# Side-chain replacements in a nanobody against a heavy metal-associated domain protein

The target was a heavy metal-associated domain protein from Peptostreptococcaceae: MKRKLSIEGMKCSHCVGNLTDVLTEDIEGVEVLEVNLDGKYAIVDMDDSVDIDKVKALIEDLGFNLIGVE

The starting binder was a nanobody (VHH): QVQLVESGGGMVQPGGSLRLSCAASGFTIIYQDISWVRRAPGKGPEWVSTIRRNDGGTSYADSVKGRFTISRDNAKNTLYLQMNSLKPEDTALYYCATLKKRREPEYHHWGQGTQVTVSS

Computed backbone of the complex, before any changes:
Amino acid sequence: MKRKLSIEGMKCSHCVGNLTDVLTEDIEGVEVLEVNLDGKYAIVDMDDSVDIDKVKALIEDLGFNLIGVE
Amino acid sequence: QVQLVESGGGMVQPGGSLRLSCAASGFTIIYQDISWVRRAPGKGPEWVSTIRRNDGGTSYADSVKGRFTISRDNAKNTLYLQMNSLKPEDTALYYCATLKKRREPEYHHWGQGTQVTVSS
Repeated sequence: MKRKLSIEGMKCSHCVGNLTDVLTEDIEGVEVLEVNLDGKYAIVDMDDSVDIDKVKALIEDLGFNLIGVE
Repeated sequence: QVQLVESGGGMVQPGGSLRLSCAASGFTIIYQDISWVRRAPGKGPEWVSTIRRNDGGTSYADSVKGRFTISRDNAKNTLYLQMNSLKPEDTALYYCATLKKRREPEYHHWGQGTQVTVSS
């Protein structure tokens, strides 16, 4: 299922790489399709079984804030 | 929908060159690790080359080092494989595929493949 993650705190391209790596490697069933730094969002394909609270925790461990999921 | 479409294959004599293309849709290619993988007649899949997400670092199988070059054009959302000094043993169906995880290589999305035939 394609989801839009609204994320505060990403300030540079290094942040995008870190986000992409964490979402790809540290949780099963999430695939990063796009990250838009200026728009403050990422587009992911997320299996129905993925725990959104775990996704939130991973993002917050990077120092960002997950503020919405669409 | 994630989709990968390979093209550019054909018949070429030994020593010749070809450039394969892999057009991606449904995702932006810089956010995923993408590989070229080939299947020769009667053989299982053989990894050829990978370009890493974000930094674009490249790696190659020993059998193709110095002859093949992987690259991408972000504006066209397209991956390339430049193949030089082709040999009969390079004859195979060539696929591009997205890598699910870097440390446990498992491919997620595959194209349909493009045939490369190197024969005298």

The site combined a helical stretch of the target, including Val16, Gly17, Thr20, Asp21, Thr24 and Glu25, with a loop at Ile27 and Glu28 and a strand from Val30 to Val35. In the starting design, CDR1 lay along the strand, CDR2 faced the helix, and CDR3 reached the helix end, the loop and target Glu31. Residues are numbered sequentially along each chain, without an antibody numbering scheme.

Every structure and binding outcome described here was computed rather than measured. Each mutant was made from, and compared with, the best design so far, called the reference.

1. Predicted engagement of the target by the N54T mutant was essentially unchanged. Binder Asn54, in CDR2, had only grazed target Gly17, Thr20 and Asp21, and threonine grazed Gly17 alone. Exchanging small polar side chains at such a marginal contact apparently mattered little, and the starting design remained the reference.

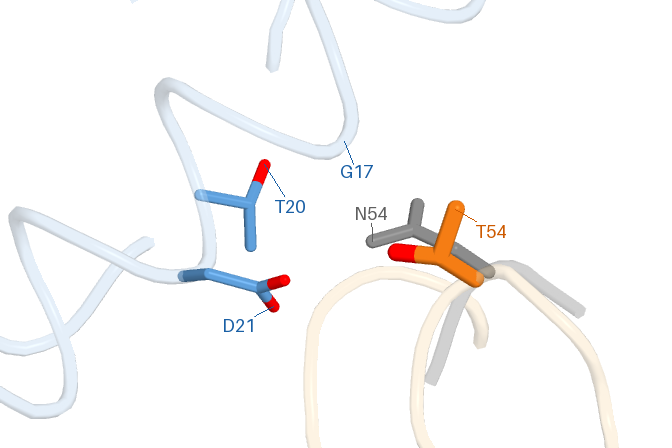
N54T is shown with the old side chain in gray, the new one in orange, and target Gly17, Thr20 and Asp21 in blue. Dashes in these pictures mark polar contacts in a single prediction; the text counts only contacts that most of the models share.

2. With Y31K+R53H, the complex was predicted to be far less stable. Binder Tyr31 had rested against target Val16, Val32, Glu34 and Val35 and hydrogen-bonded to the Val35 backbone, while binder Arg53 had formed salt bridges with target Asp21 and Glu25. The mutant could not be placed reliably on the target. Both an aromatic ring and a dependable positive charge had been replaced, so this pair alone could not apportion the loss.

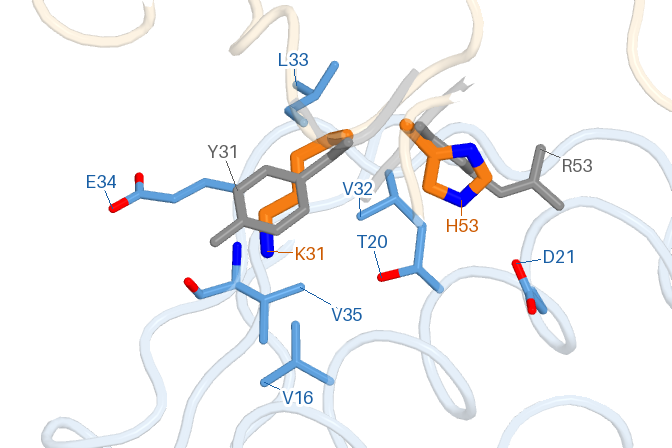
Y31K+R53H is laid onto the reference pose, near target Val16, Thr20, Asp21 and Val32 to Val35.

3. For Q32Y+H108N, the direction of predicted binding was steeply downward. Binder Gln32 had hydrogen-bonded to target Glu31 and the backbone of target Val32, whereas binder His108 had only brushed Glu31. No trustworthy binding geometry emerged. The glutamine's closer involvement made Q32Y the likelier cause, although it was not tested alone.

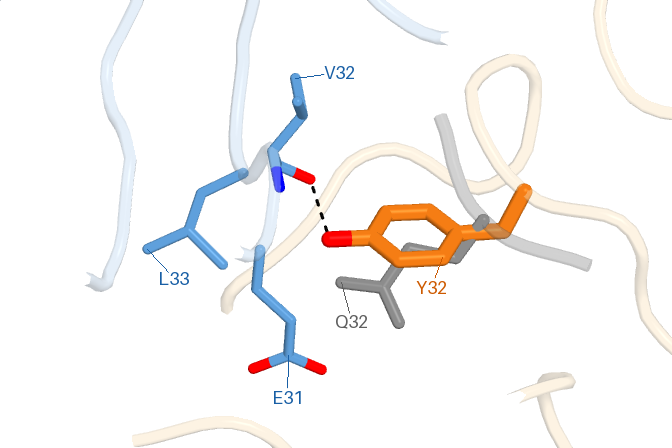
Q32Y is shown with target Glu31, Val32 and Leu33.

4. After Y31K, the binder was predicted to hold the target far more loosely than the reference did. Again there was no dependable pose, showing that this replacement could do the damage without R53H. A flexible, charged lysine was probably a poor substitute for a ring lying on the target's valines, even with acidic Glu34 close by.

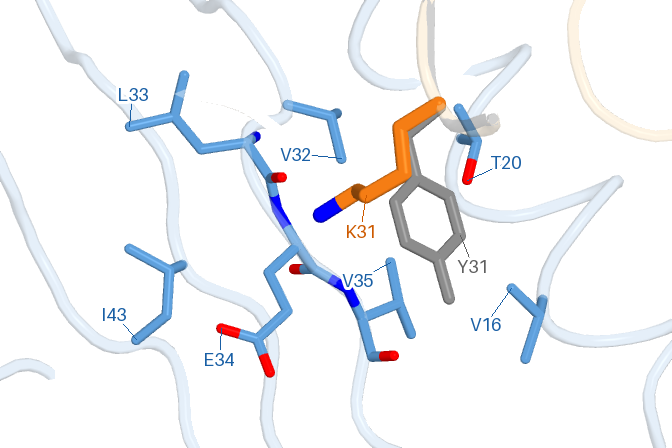
Y31K is laid onto the reference pose, with target residues including Val16, Val32, Glu34 and Val35.

5. The bottom line on Q32Y+N54S was much poorer predicted binding. The mutant's placement was too uncertain to read new contacts from it. Since binder Asn54 had scarcely met the helix, and both mutants containing Q32Y had fared badly, suspicion again fell on the tyrosine. Its bulk may not have fitted where glutamine bonded to the target strand.

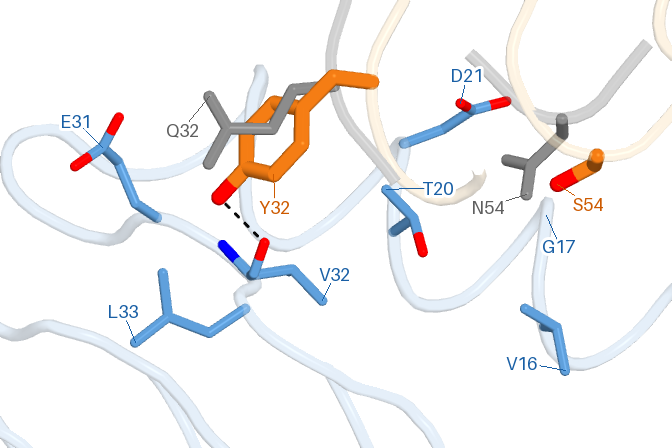
Q32Y+N54S is shown with target residues including Gly17, Thr20, Asp21, Glu31 and Val32.

6. Predicted engagement of the target by the R53Q mutant waned. Binder Arg53 had lain against target Asp21 and Thr24 and paired its charge with Asp21 and Glu25. The mutant had no reliable pose, but neutral glutamine cannot form salt bridges, which plausibly accounted for the decline. The starting design was still the reference.

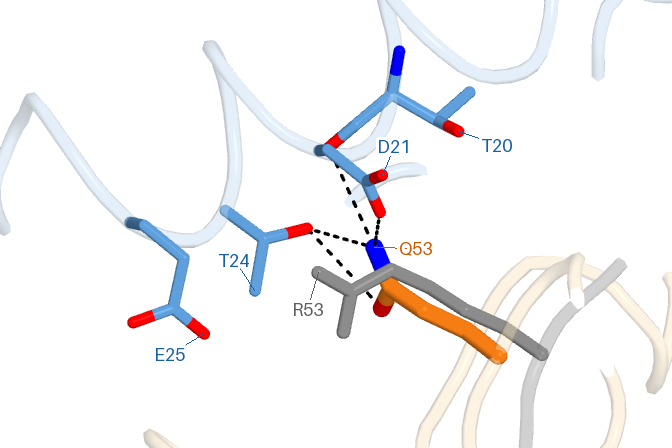
R53Q is shown with target Thr20, Asp21, Thr24 and Glu25.

7. Once the binder acquired H108R, the complex was predicted to be more stable. Binder His108, in CDR3, had hardly reached target Glu31, whereas arginine packed against it. Greater reach and a positive charge near an acidic surface may both have helped, though no salt bridge was seen. H108R was carried forward into the new reference.

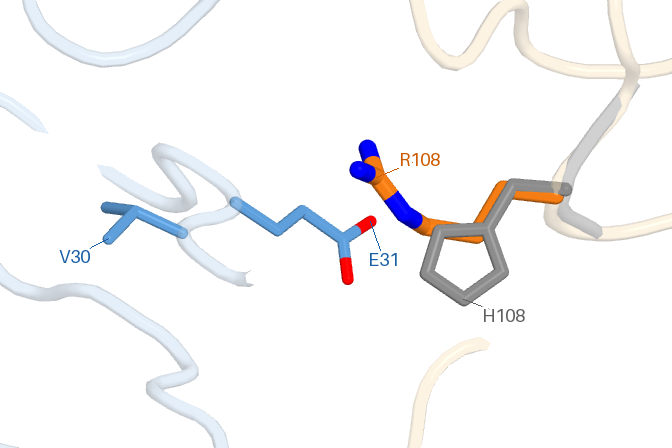
H108R is shown beside target Val30 and Glu31.

8. For Y31F, predicted binding moved upward. Removing the hydroxyl cost the hydrogen bond to the backbone of target Val35, but the ring kept its contacts with target Val16, Glu34 and Val35 and added Thr20. A hydrogen bond must repay the cost of taking its partners out of water, and here nonpolar packing seemed to be worth more. The reference now carried H108R and Y31F.

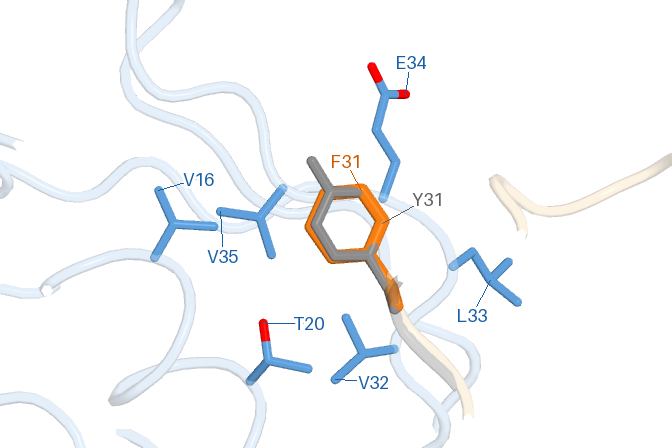
Y31F is shown with target Val16, Thr20 and Val32 to Val35.

9. After F31L+N54E, the binder was expected to hold on about as tightly as the reference. Binder Leu31 retained contact with target Thr20, Glu34 and Val35 but lost Val16, while binder Glu54 settled against target Gly17. A loss at one position may have offset a gain at the other, or both may have been neutral. Neither replacement was kept.

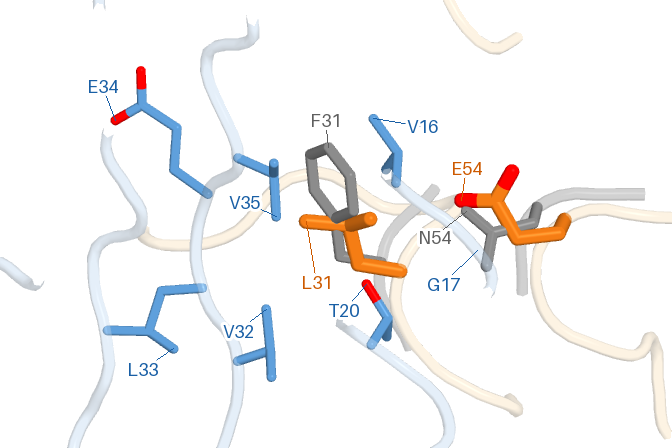
F31L+N54E is shown with target Val16, Gly17, Thr20 and Val32 to Val35.

10. The verdict on R108K was poorer predicted binding. Lysine still lay against target Glu31 and even formed a salt bridge with it, but neighboring binder His109 lost its packing on that glutamate. Positive charge alone therefore seemed insufficient. Arginine's broad, flat guanidinium group may have supported a better local arrangement.

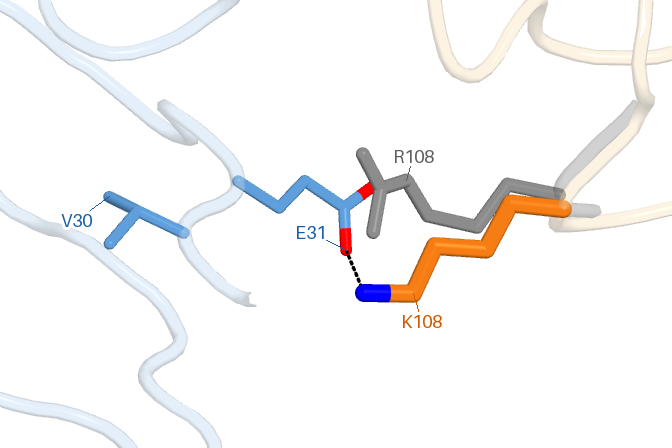
R108K is shown beside target Val30 and Glu31.

11. Modelled engagement of the target by the R108N mutant weakened. Asparagine made a hydrogen bond to target Glu31 in place of the packing that binder Arg108 had provided. That bond apparently did not compensate for a shorter, uncharged side chain, and arginine stayed.

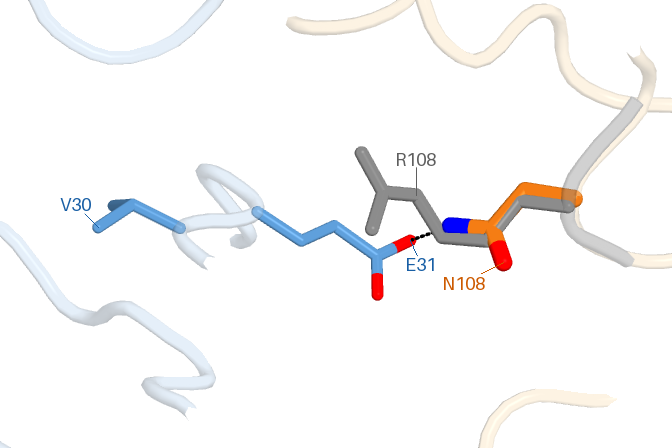
R108N is shown with target Val30 and Glu31.

12. With K101R, the complex was predicted to be about as stable as before. Binder Lys101 had hydrogen-bonded to the backbones of target Thr24, Glu25 and Ile27 and formed a salt bridge with Glu28. Arginine kept only the Glu25 bond and the salt bridge, suggesting that a positive charge at the helix end mattered more than the exact bonding pattern. The reference retained lysine.

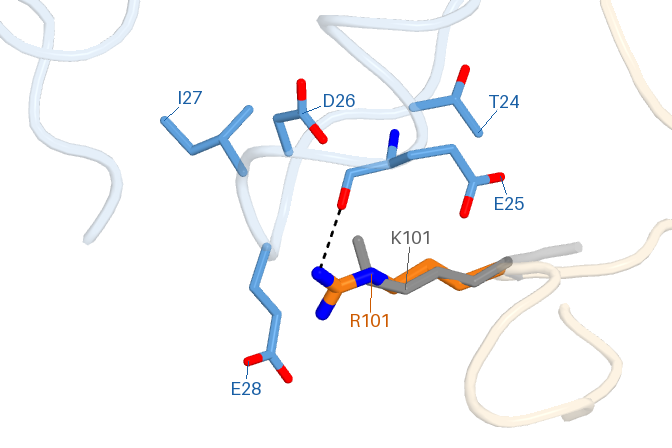
K101R is shown with the target segment from Thr24 to Glu28.

13. For R108Q, the direction of predicted binding was downward. Like asparagine, glutamine traded packing against target Glu31 for a hydrogen bond. Binder Asp33 also ceased to sit near the like charge of target Glu25, but any relief was evidently too small to offset the change. Arginine had now outranked histidine, lysine, asparagine and glutamine here.

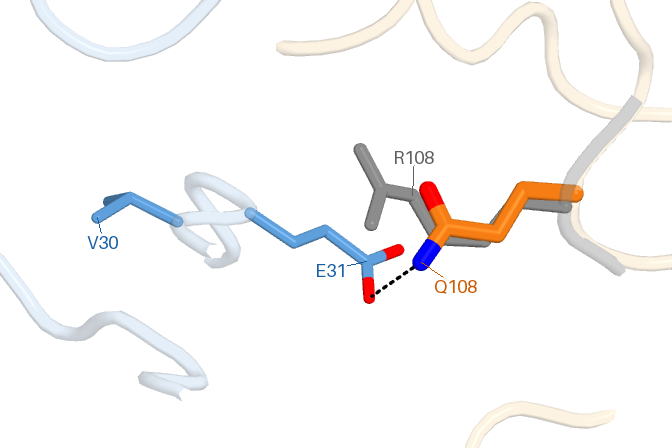
R108Q is shown next to target Val30 and Glu31.

14. After R53Q, now made alongside Phe31 and Arg108, the binder was predicted to hold on far more loosely than the reference. Glutamine touched target Thr20 and hydrogen-bonded to Asp21 and the Gly17 backbone, but the arginine's salt bridges to Asp21 and Glu25 were gone. Binder Phe31 also lost contact with Thr20. New packing of binder Asn54 on Gly17 and a salt bridge from binder Arg102 to Asp21 did not rescue the mutant, implying that the charge was needed at position 53 itself.

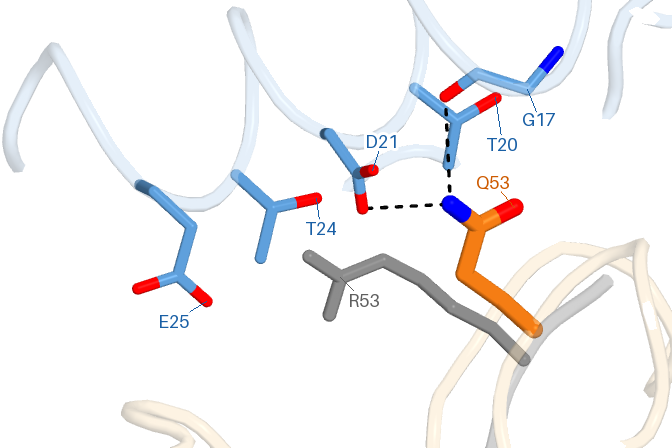
R53Q is shown with target Gly17, Thr20, Asp21, Thr24 and Glu25.

15. The bottom line on F27V+F31Y was much poorer computed binding. Binder Val27 still touched target Leu33, and binder Tyr31 regained its bond to the target Val35 backbone while losing Thr20. Binder Thr28 gained a bond to the Leu33 backbone, but binder Gln32 lost its packing and hydrogen bond with target Glu31. Undoing Y31F should have cost something by itself, and the larger drop suggested that shrinking Phe27 added to the harm.

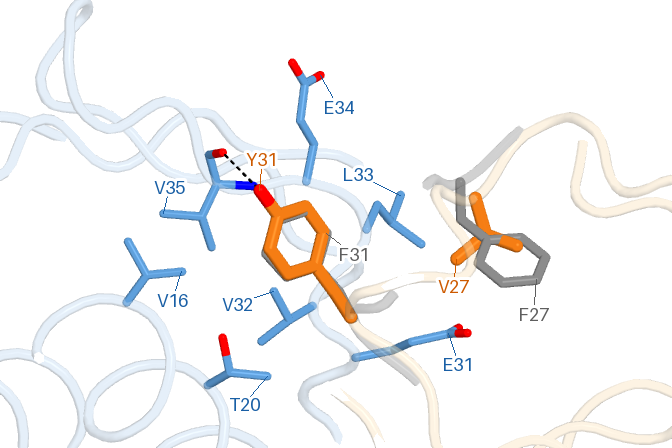
F27V+F31Y is shown with target Val16, Thr20 and Glu31 to Val35.

16. Predicted engagement of the target by the Q32H+R108N mutant fell sharply. Binder His32 preserved the bond to the target Val32 backbone and still touched target Glu31, but no longer hydrogen-bonded to it. Binder Asn108 barely reached that glutamate. Binder Phe31 gained contact with Val32, and binder Asp33 was no longer close to target Glu25. As R108N alone had cost less, weakening the Glu31 contacts from both loops probably compounded the loss.

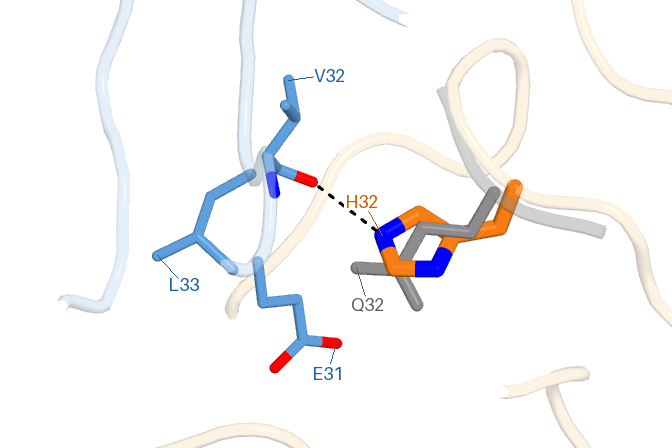
Q32H is shown with target Glu31, Val32 and Leu33.

17. With F31L+R108K, the complex was expected to be far less stable. Binder Leu31 touched target Thr20 and Glu34 but neither Val16 nor Val35. Binder Lys108 again formed a salt bridge with target Glu31, while binder His109 lost its packing there. The drop exceeded that for R108K alone, so leucine seemed to carry a cost in this setting that had not shown beside N54E.

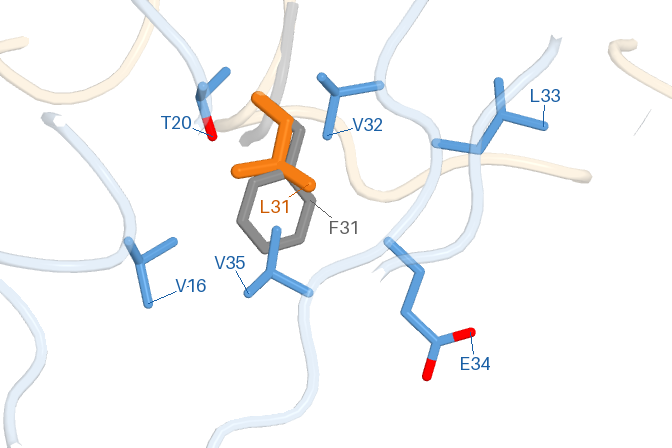
F31L is shown with target Val16, Thr20 and Val32 to Val35.

18. For T28G+N54H, predicted binding moved upward. Binder Gly28 kept the main-chain hydrogen bond with target Leu33, which needs no side chain. Where asparagine had only skimmed the helix, binder His54 packed against target Val16, Gly17 and Thr20 and hydrogen-bonded to Thr20, while binder Phe31 gave up Val16 and Thr20. The histidine contacts offered a plausible explanation, but neither replacement was tested alone. Both were carried forward.

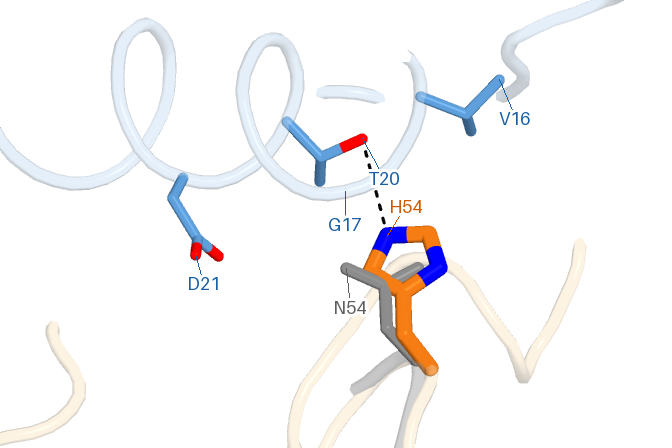
N54H is shown with target Val16, Gly17, Thr20 and Asp21.

The best design overall carried T28G+Y31F+N54H+H108R. It had a confidently modelled interface and ranked far above the start in predicted binding.

Its sequence was: QVQLVESGGGMVQPGGSLRLSCAASGFGIIFQDISWVRRAPGKGPEWVSTIRRHDGGTSYADSVKGRFTISRDNAKNTLYLQMNSLKPEDTALYYCATLKKRREPEYRHWGQGTQVTVSS

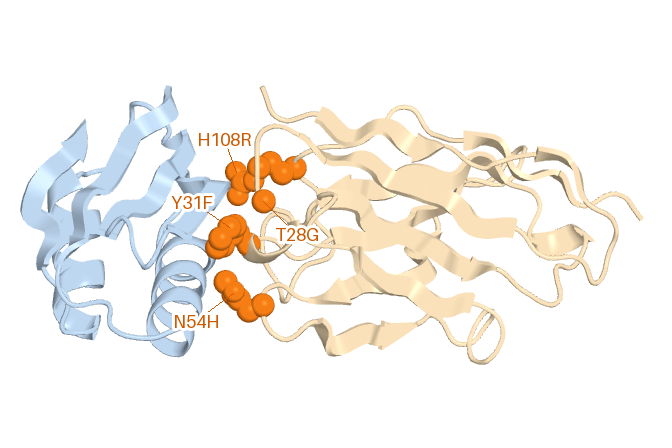
The whole final complex is shown with the target in pale blue, the binder in pale orange and the side chains that differ from the start as orange spheres.

Along the target strand, the predictions favored phenylalanine at binder position 31, against target Glu34 and Val35, and glutamine at 32, bonding to target Glu31 and the Val32 backbone. They also favored keeping binder Phe27 on target Leu33, although positions 27 and 32 were changed only in paired replacements. Binder position 28 bonded through its backbone as either threonine or glycine.

Against the target's acidic residues, the predictions favored well-placed basic side chains: binder Arg53 for Asp21 and Glu25, lysine or arginine at 101 for Glu28, and Arg108 beside His109 for Glu31. At binder position 54, histidine, tested together with Gly28, made the fullest contact with the helix.

The changes to avoid, by these predictions, were lysine at binder position 31, loss of the positive charge at 53, any of the tested alternatives to arginine at 108, and probably a ring at 32 or valine at 27. An added hydrogen bond or salt bridge did not ensure better predicted binding when packing was lost in exchange.